Engineer: A tyrosine on a strand of small ribosomal subunit protein uS9, our target, sits against a cluster of nanobody isoleucines.

The target sequence is: MSEEQKLVISSARRKTARATCYIYAGKGRVFVNNVPIELIPIEMVRLKIMEPLLLAGNDIRSKIDAKIITYGGGIMGQADAARMALARALVKFTGSKELEKIYRAYDRTMLAGDPRQTESEKWMRYSARRWRQKSYR

The starting nanobody is: QVQLVESGGGMVQPGGSLRLSCAASGFDIEYVELSWVRRAPGKGPEWVSTIISIIDYINYADSVKGRFTISRDNAKNTLYLQMNSLKPEDTALYYCAAEDHLREELHWGQGTQVTVSS

Co-folded model of the target and the binder:
Amino acid sequence: MSEEQKLVISSARRKTARATCYIYAGKGRVFVNNVPIELIPIEMVRLKIMEPLLLAGNDIRSKIDAKIITYGGGIMGQADAARMALARALVKFTGSKELEKIYRAYDRTMLAGDPRQTESEKWMRYSARRWRQKSYR
Amino acid sequence: QVQLVESGGGMVQPGGSLRLSCAASGFDIEYVELSWVRRAPGKGPEWVSTIISIIDYINYADSVKGRFTISRDNAKNTLYLQMNSLKPEDTALYYCAAEDHLREELHWGQGTQVTVSS
Repeated sequence: MSEEQKLVISSARRKTARATCYIYAGKGRVFVNNVPIELIPIEMVRLKIMEPLLLAGNDIRSKIDAKIITYGGGIMGQADAARMALARALVKFTGSKELEKIYRAYDRTMLAGDPRQTESEKWMRYSARRWRQKSYR
Repeated sequence: QVQLVESGGGMVQPGGSLRLSCAASGFDIEYVELSWVRRAPGKGPEWVSTIISIIDYINYADSVKGRFTISRDNAKNTLYLQMNSLKPEDTALYYCAAEDHLREELHWGQGTQVTVSS
């Protein structure tokens, strides 16, 4: 992946289950815990996580790659969290308001808010808070 | 226990080189977002570079592109920053940071000082 490539990172939770999706320009390759999404053996898990891709259509999917990592909770909770993380990442990466409307119409829980900052804004915010807290140590 | 320890800082003349290291313990660096961030005297923090190993992502601030190289050794659980063609404006305290997006955790080291002057 080139250093100038757009990268979007989105995280989500479902109960104690967590997921993070890394999305970037690519050729439609999507992995969940290093398994190609189409090869996930449990059908309910596979179909749940694929919903954002199926709703987005091949024109969008064929231009992105994504890696999803999950942790905690149960299998269906992880599938839900992965679906949410992927849907958020796709909306942010494409900037498509039409896709956002499609997801909200399908299931409004797919797009819980996730206010990500630019890298410089993130580090300025963290460093300023940490620097002032160190003054109180 | 999670810990990040930077080393390799020091004093160097303009045009010189230094290699910074960040040894991580208590977590696997392959699965986190690793960054170098620097703070110059009297200035706020400045992002320098980021590596995310699981997607082979590397990026740099414009001010260091072509001069700095971020890398890692997953077997040693260590992040590196090779700094070449150093300038006085690179003088700063350099921190490594590890952001675990999955667990919503952020860890910082204590920093290592780099001073570039004649």

Analyst: That is target Y22, met by I52, I54 and I55 of the binder's CDR2, while CDR3 lies against the nearby target residues R18, T20 and Y71. Numbering is sequential along each chain, with no antibody scheme. All structures and binding effects here are computed, and none is measured. Each round is compared with the parent sequence, the best design so far.

Engineer: What does I52->V do to target engagement?

Analyst: Engagement is predicted to weaken, so I52 stays. Valine still touches target Y22, but the binder shifts, bringing its Y95 against target W131. The shorter side chain may fit less snugly against Y22.

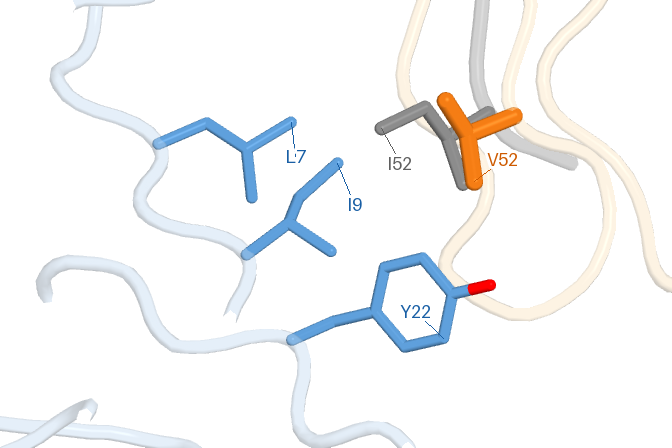
I52->V near target L7, I9 and Y22, with the old side chain gray, the new one orange and target residues blue. Dashes in these pictures mark polar contacts in a single prediction; the discussion ignores those that don't recur across predictions.

Engineer: Does R103->H bind more strongly than the parent sequence?

Analyst: No, predicted binding is about the same, and R103 stays. Histidine keeps this CDR3 position against target Y71, although the backbone hydrogen bond to target R18 disappears, apparently at little cost.

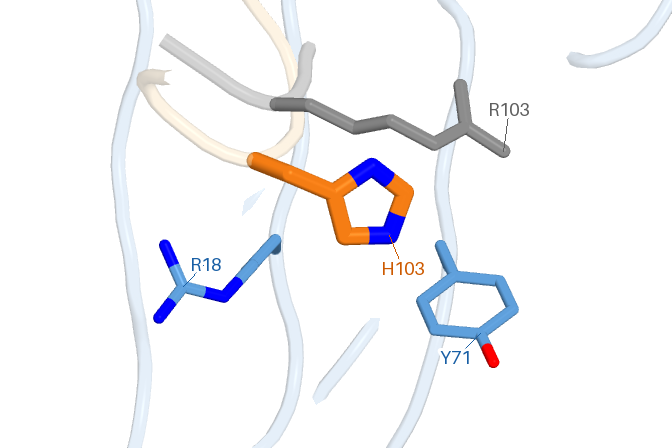
R103->H beside target R18 and Y71.

Engineer: Is I55->M worth making?

Analyst: Probably not; predicted binding falls sharply. Binder I55 nestles among target L7, Y22, Y24 and K67, whereas the methionine variant has no reliable placement. Its longer, unbranched side chain may fit that patch poorly.

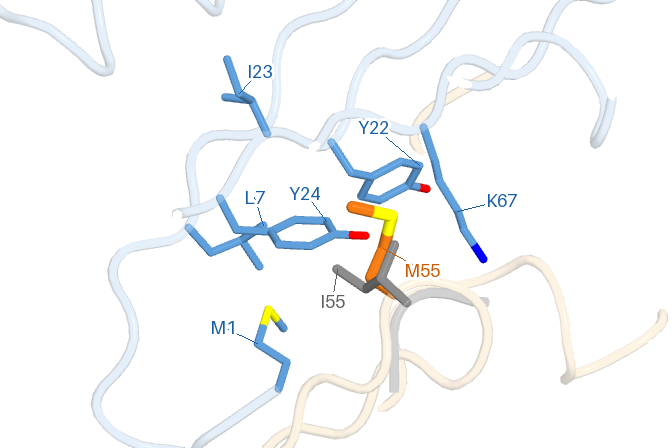
I55->M laid onto the earlier design's pose, near target L7, Y22, Y24 and K67.

Engineer: How does L102->F compare with the parent sequence in affinity?

Analyst: It is predicted to fall far short. In CDR3, L102 contacts target R18, A19, I69, T70 and Y71, and its backbone hydrogen-bonds to target T20. Phenylalanine yields no convincing complex, perhaps because its rigid ring is too bulky there.

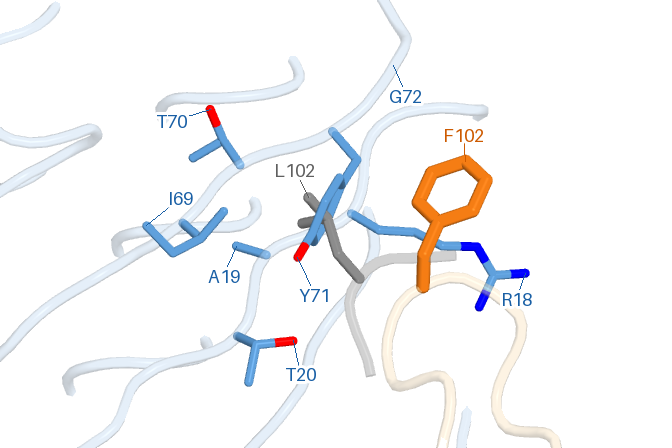
L102->F among target R18, A19, T20, I69 and Y71.

Engineer: Characterise the binding outcome of I52->L/L102->D.

Analyst: Severely impaired in the prediction, with no dependable pose. Aspartate would put a charge where leucine meets target I69 and Y71, while the other swap changes the branching against target Y22. Either or both could be responsible.

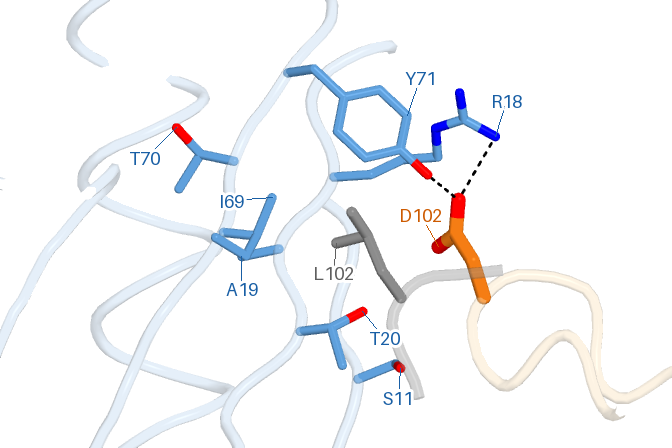
L102->D with target R18, T20, I69 and Y71.

Engineer: Predict the consequence of S35->R/N59->D.

Analyst: Probably little change in engagement, so neither is kept. Binder position 35 makes no lasting target contact with either side chain. Binder N59 grazes target E3, and aspartate puts a like charge nearby. The accompanying shift in pose might soften that repulsion.

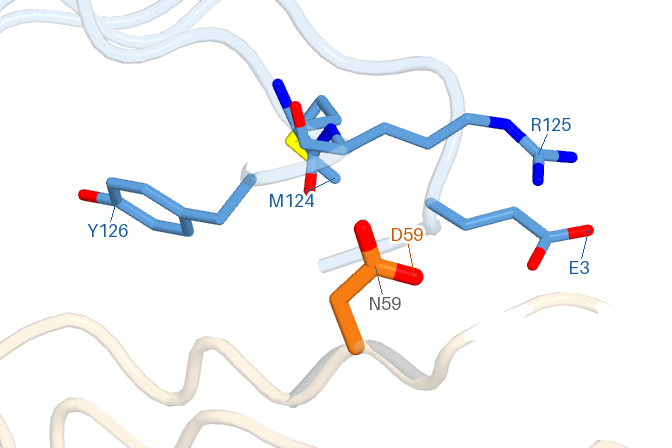
N59->D, with the old binder laid onto the new pose, near target E3, M124, R125 and Y126.

Engineer: Does I55->V/L106->E bring stronger binding?

Analyst: Yes, stronger binding is predicted, and this becomes the parent sequence. In a shifted pose, binder V55 keeps target L7, Y22 and Y24 while trading K67 for M1. Binder position 106 leaves target Y126 and forms a salt bridge with target R125. Compact hydrophobic packing and charge pairing could each help, and this round cannot separate them.

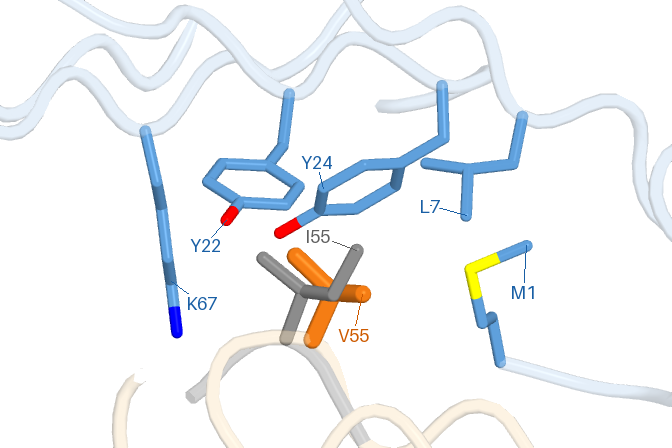
I55->V among target M1, L7, Y22, Y24 and K67.

Engineer: What about E33->Y/E104->Q? Worth it?

Analyst: Probably not; a large loss of binding is predicted, with no trustworthy pose. In the parent sequence, E33 forms a salt bridge with target R132 and a hydrogen bond with target Y136, while E104 pairs with target R18. Removing both negative charges plausibly costs attraction to these arginines, though tyrosine's bulk could also matter.

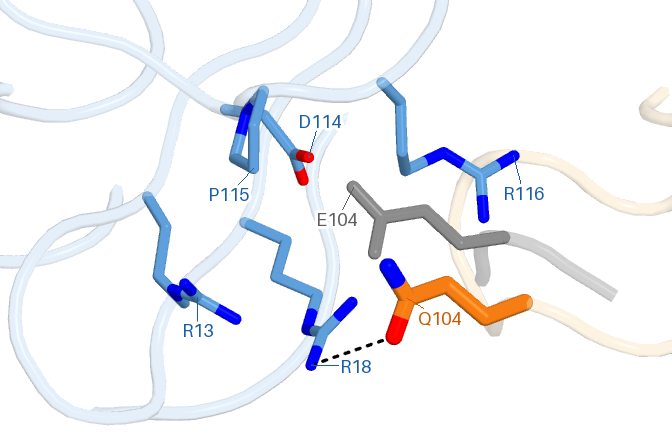
E104->Q near target R13, R18, P115 and R116.

Engineer: How does Y57->T/R103->K compare in affinity?

Analyst: Its predicted affinity is far below that of the parent sequence. Binder Y57 rests on target M1 and L7 and hydrogen-bonds to the backbone of target S135; threonine holds none of these. Binder K103 still meets target Y71. The pose moves, and new contacts with target Y126 and K134 apparently cannot compensate. Losing the ring is a likely cause, but it is not isolated.

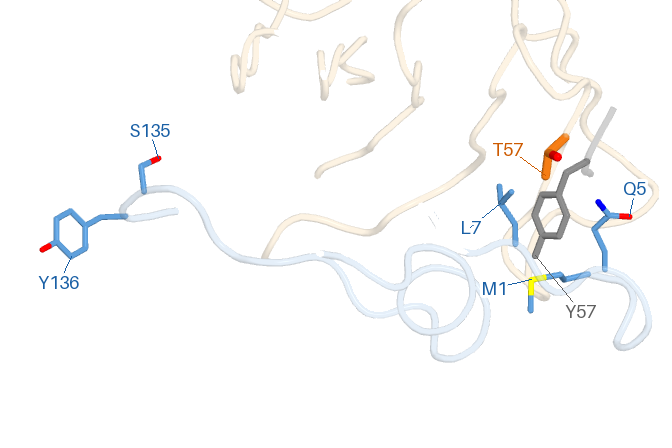
Y57->T near target M1, L7 and S135.

Engineer: Characterise Y57->R on its own.

Analyst: Predicted binding is greatly impaired. The binder shifts, and arginine hydrogen-bonds to the backbone of target Q5 in place of the tyrosine's contacts. This single swap suggests that the hydrophobic target residues M1 and L7 suit an aromatic ring better than a flexible, charged chain.

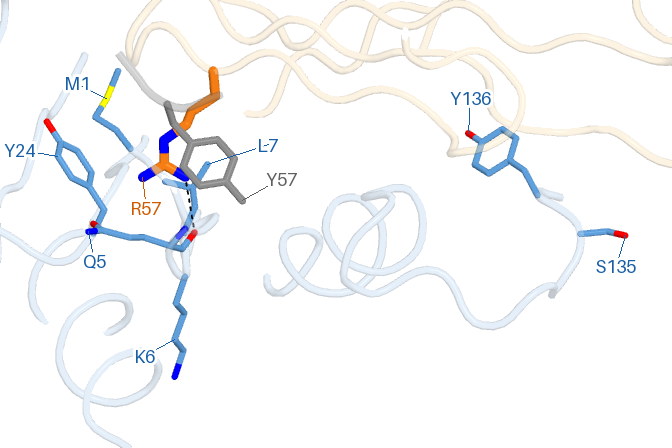
Y57->R near target M1, Q5, L7 and S135.

Engineer: What should E104->Y/E106->D do to engagement?

Analyst: Probably very little, so the parent sequence stands. Binder Y104 exchanges the salt bridge to target R18 for packing against S11, R18 and P115. In the altered pose, the binder's shorter D106 loses target R125. A gain and a loss may cancel.

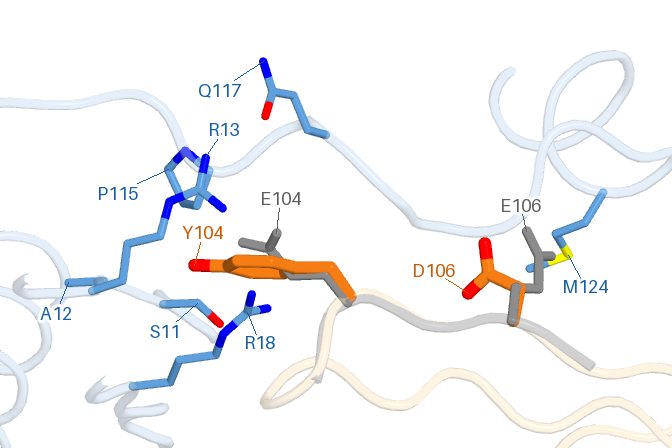
E104->Y/E106->D with target S11, R13, R18, P115 and M124.

Engineer: Does V32->A/E104->W strengthen binding?

Analyst: Yes, modelled binding improves, and both swaps carry forward. Binder W104 spreads across target S11, A12, R13, R18 and R116 and hydrogen-bonds to T20. Broad aromatic rings can lie favorably against arginines, which may outweigh the lost salt bridge. Binder H101 gains target Y22 but loses its bond to S11, and binder Y31 replaces I54 against target I69. Position 32 has no stable target contact before or after, though an indirect contribution remains possible.

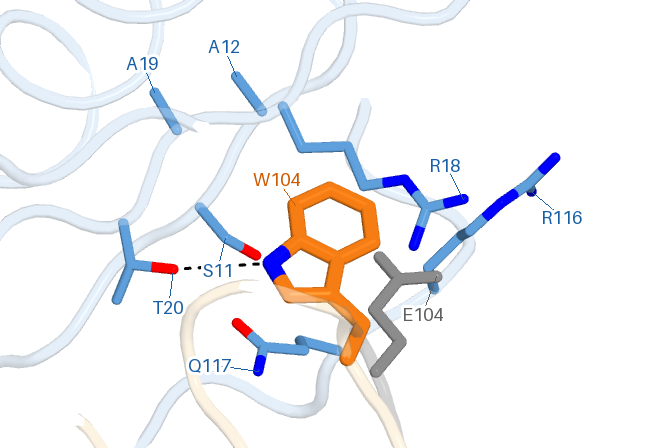
E104->W among target S11, A12, R18, T20 and R116.

Engineer: Is N59->R worthwhile?

Analyst: Not for binding; little change is expected, and N59 stays. The asparagine only brushes target W123 and M124. After a shift, arginine lies against target E3 and hydrogen-bonds to the backbones of E3 and Q5. These contacts do not explain the lack of gain.

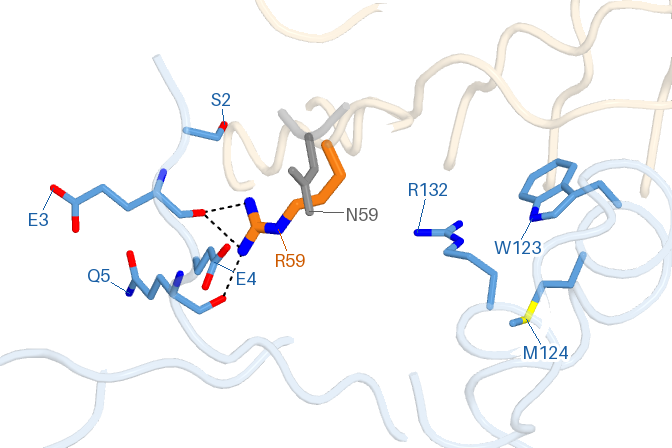
N59->R near target E3, Q5, W123 and M124.

Engineer: Where does W104->E/E106->L stand against the parent sequence?

Analyst: Far behind in predicted affinity. Binder E104 regains its salt bridge with target R18 but gives up the tryptophan's broad coverage. Binder E106 only skims target K134, whereas leucine settles against target Y126 and R130 as the pose changes. That points toward the loss of tryptophan, although the paired swap prevents a firm attribution.

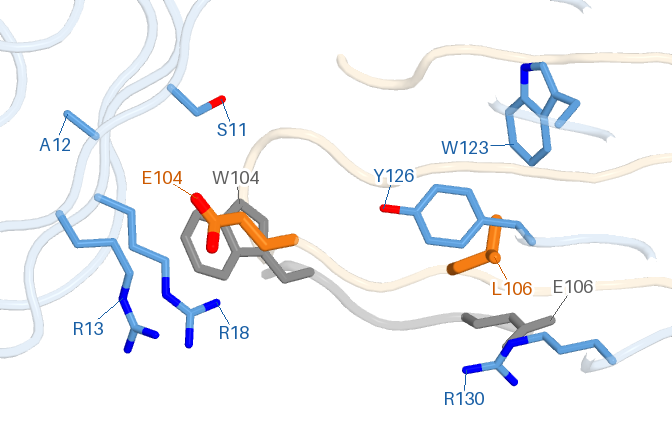
W104->E/E106->L with target S11, R13, R18, Y126 and R130.

Engineer: Characterise the binding outcome of E99->D.

Analyst: Improved binding is predicted, and D99 joins the parent sequence. This CDR3 acid switches its salt bridge from target K134 to R116, the pose adjusts, and binder W104 also reaches target P115. The same charge on a shorter side chain may let the loop seat better.

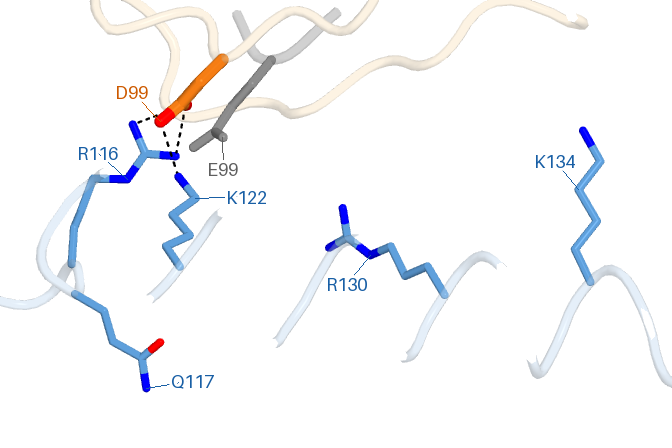
E99->D with target R116, K122 and K134.

Engineer: Predict the consequence of Y31->T/V55->A.

Analyst: Probably much weaker engagement, with no credible pose, so neither is kept. Binder Y31 covers target I69, and V55 meets target L7, Y22 and Y24. Shrinking both likely removes useful hydrophobic packing, but their separate costs are unknown.

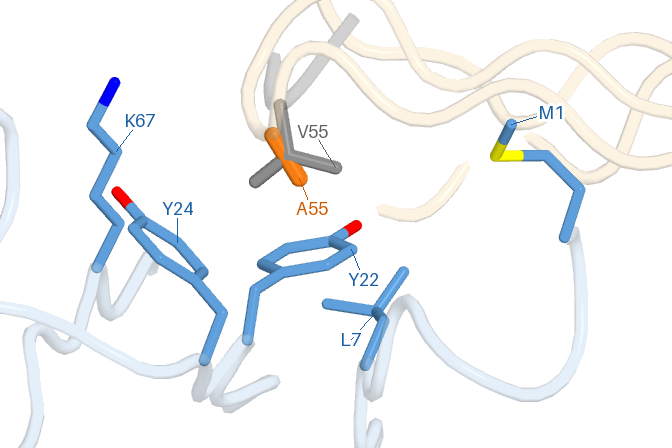
V55->A near target L7, Y22 and Y24.

Engineer: Which design comes out best overall?

Analyst: The one carrying V32->A/I55->V/E99->D/E104->W/L106->E. It is predicted to bind far better than the start, and its interface is modelled with confidence.

Its sequence is: QVQLVESGGGMVQPGGSLRLSCAASGFDIEYAELSWVRRAPGKGPEWVSTIISIVDYINYADSVKGRFTISRDNAKNTLYLQMNSLKPEDTALYYCAADDHLRWEEHWGQGTQVTVSS

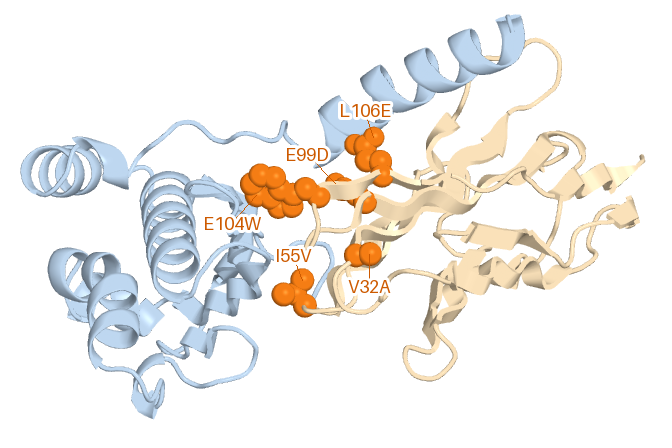
The whole final complex, with the target pale blue, the binder pale orange and side chains that differ from the start as orange spheres.

Engineer: What does this target want from a binder?

Analyst: The predictions favor closely fitted hydrophobic side chains around target Y22: isoleucine at binder 52 and 54, and a branched residue such as valine at 55. They also favor binder Y57 against target M1 and L7, and binder L102 against target I69 and Y71, with binder Y31 alongside on I69.

In CDR3, the favored design uses H101 and R103 for backbone hydrogen bonds to target T20 and R18, and lays a large aromatic, W104, among the target's arginines. Acids complete the fit, with the short D99 pairing with target R116 and E106 with target R130, although E106's own contribution is uncertain.

The predictions argue against valine at binder 52, methionine at 55, arginine at 57 and phenylalanine at 102. On the less direct evidence of paired swaps, they also favor avoiding a charge at 102, the joint shrinking of 31 and 55, and the removal of acids that face target arginines without good packing to replace them.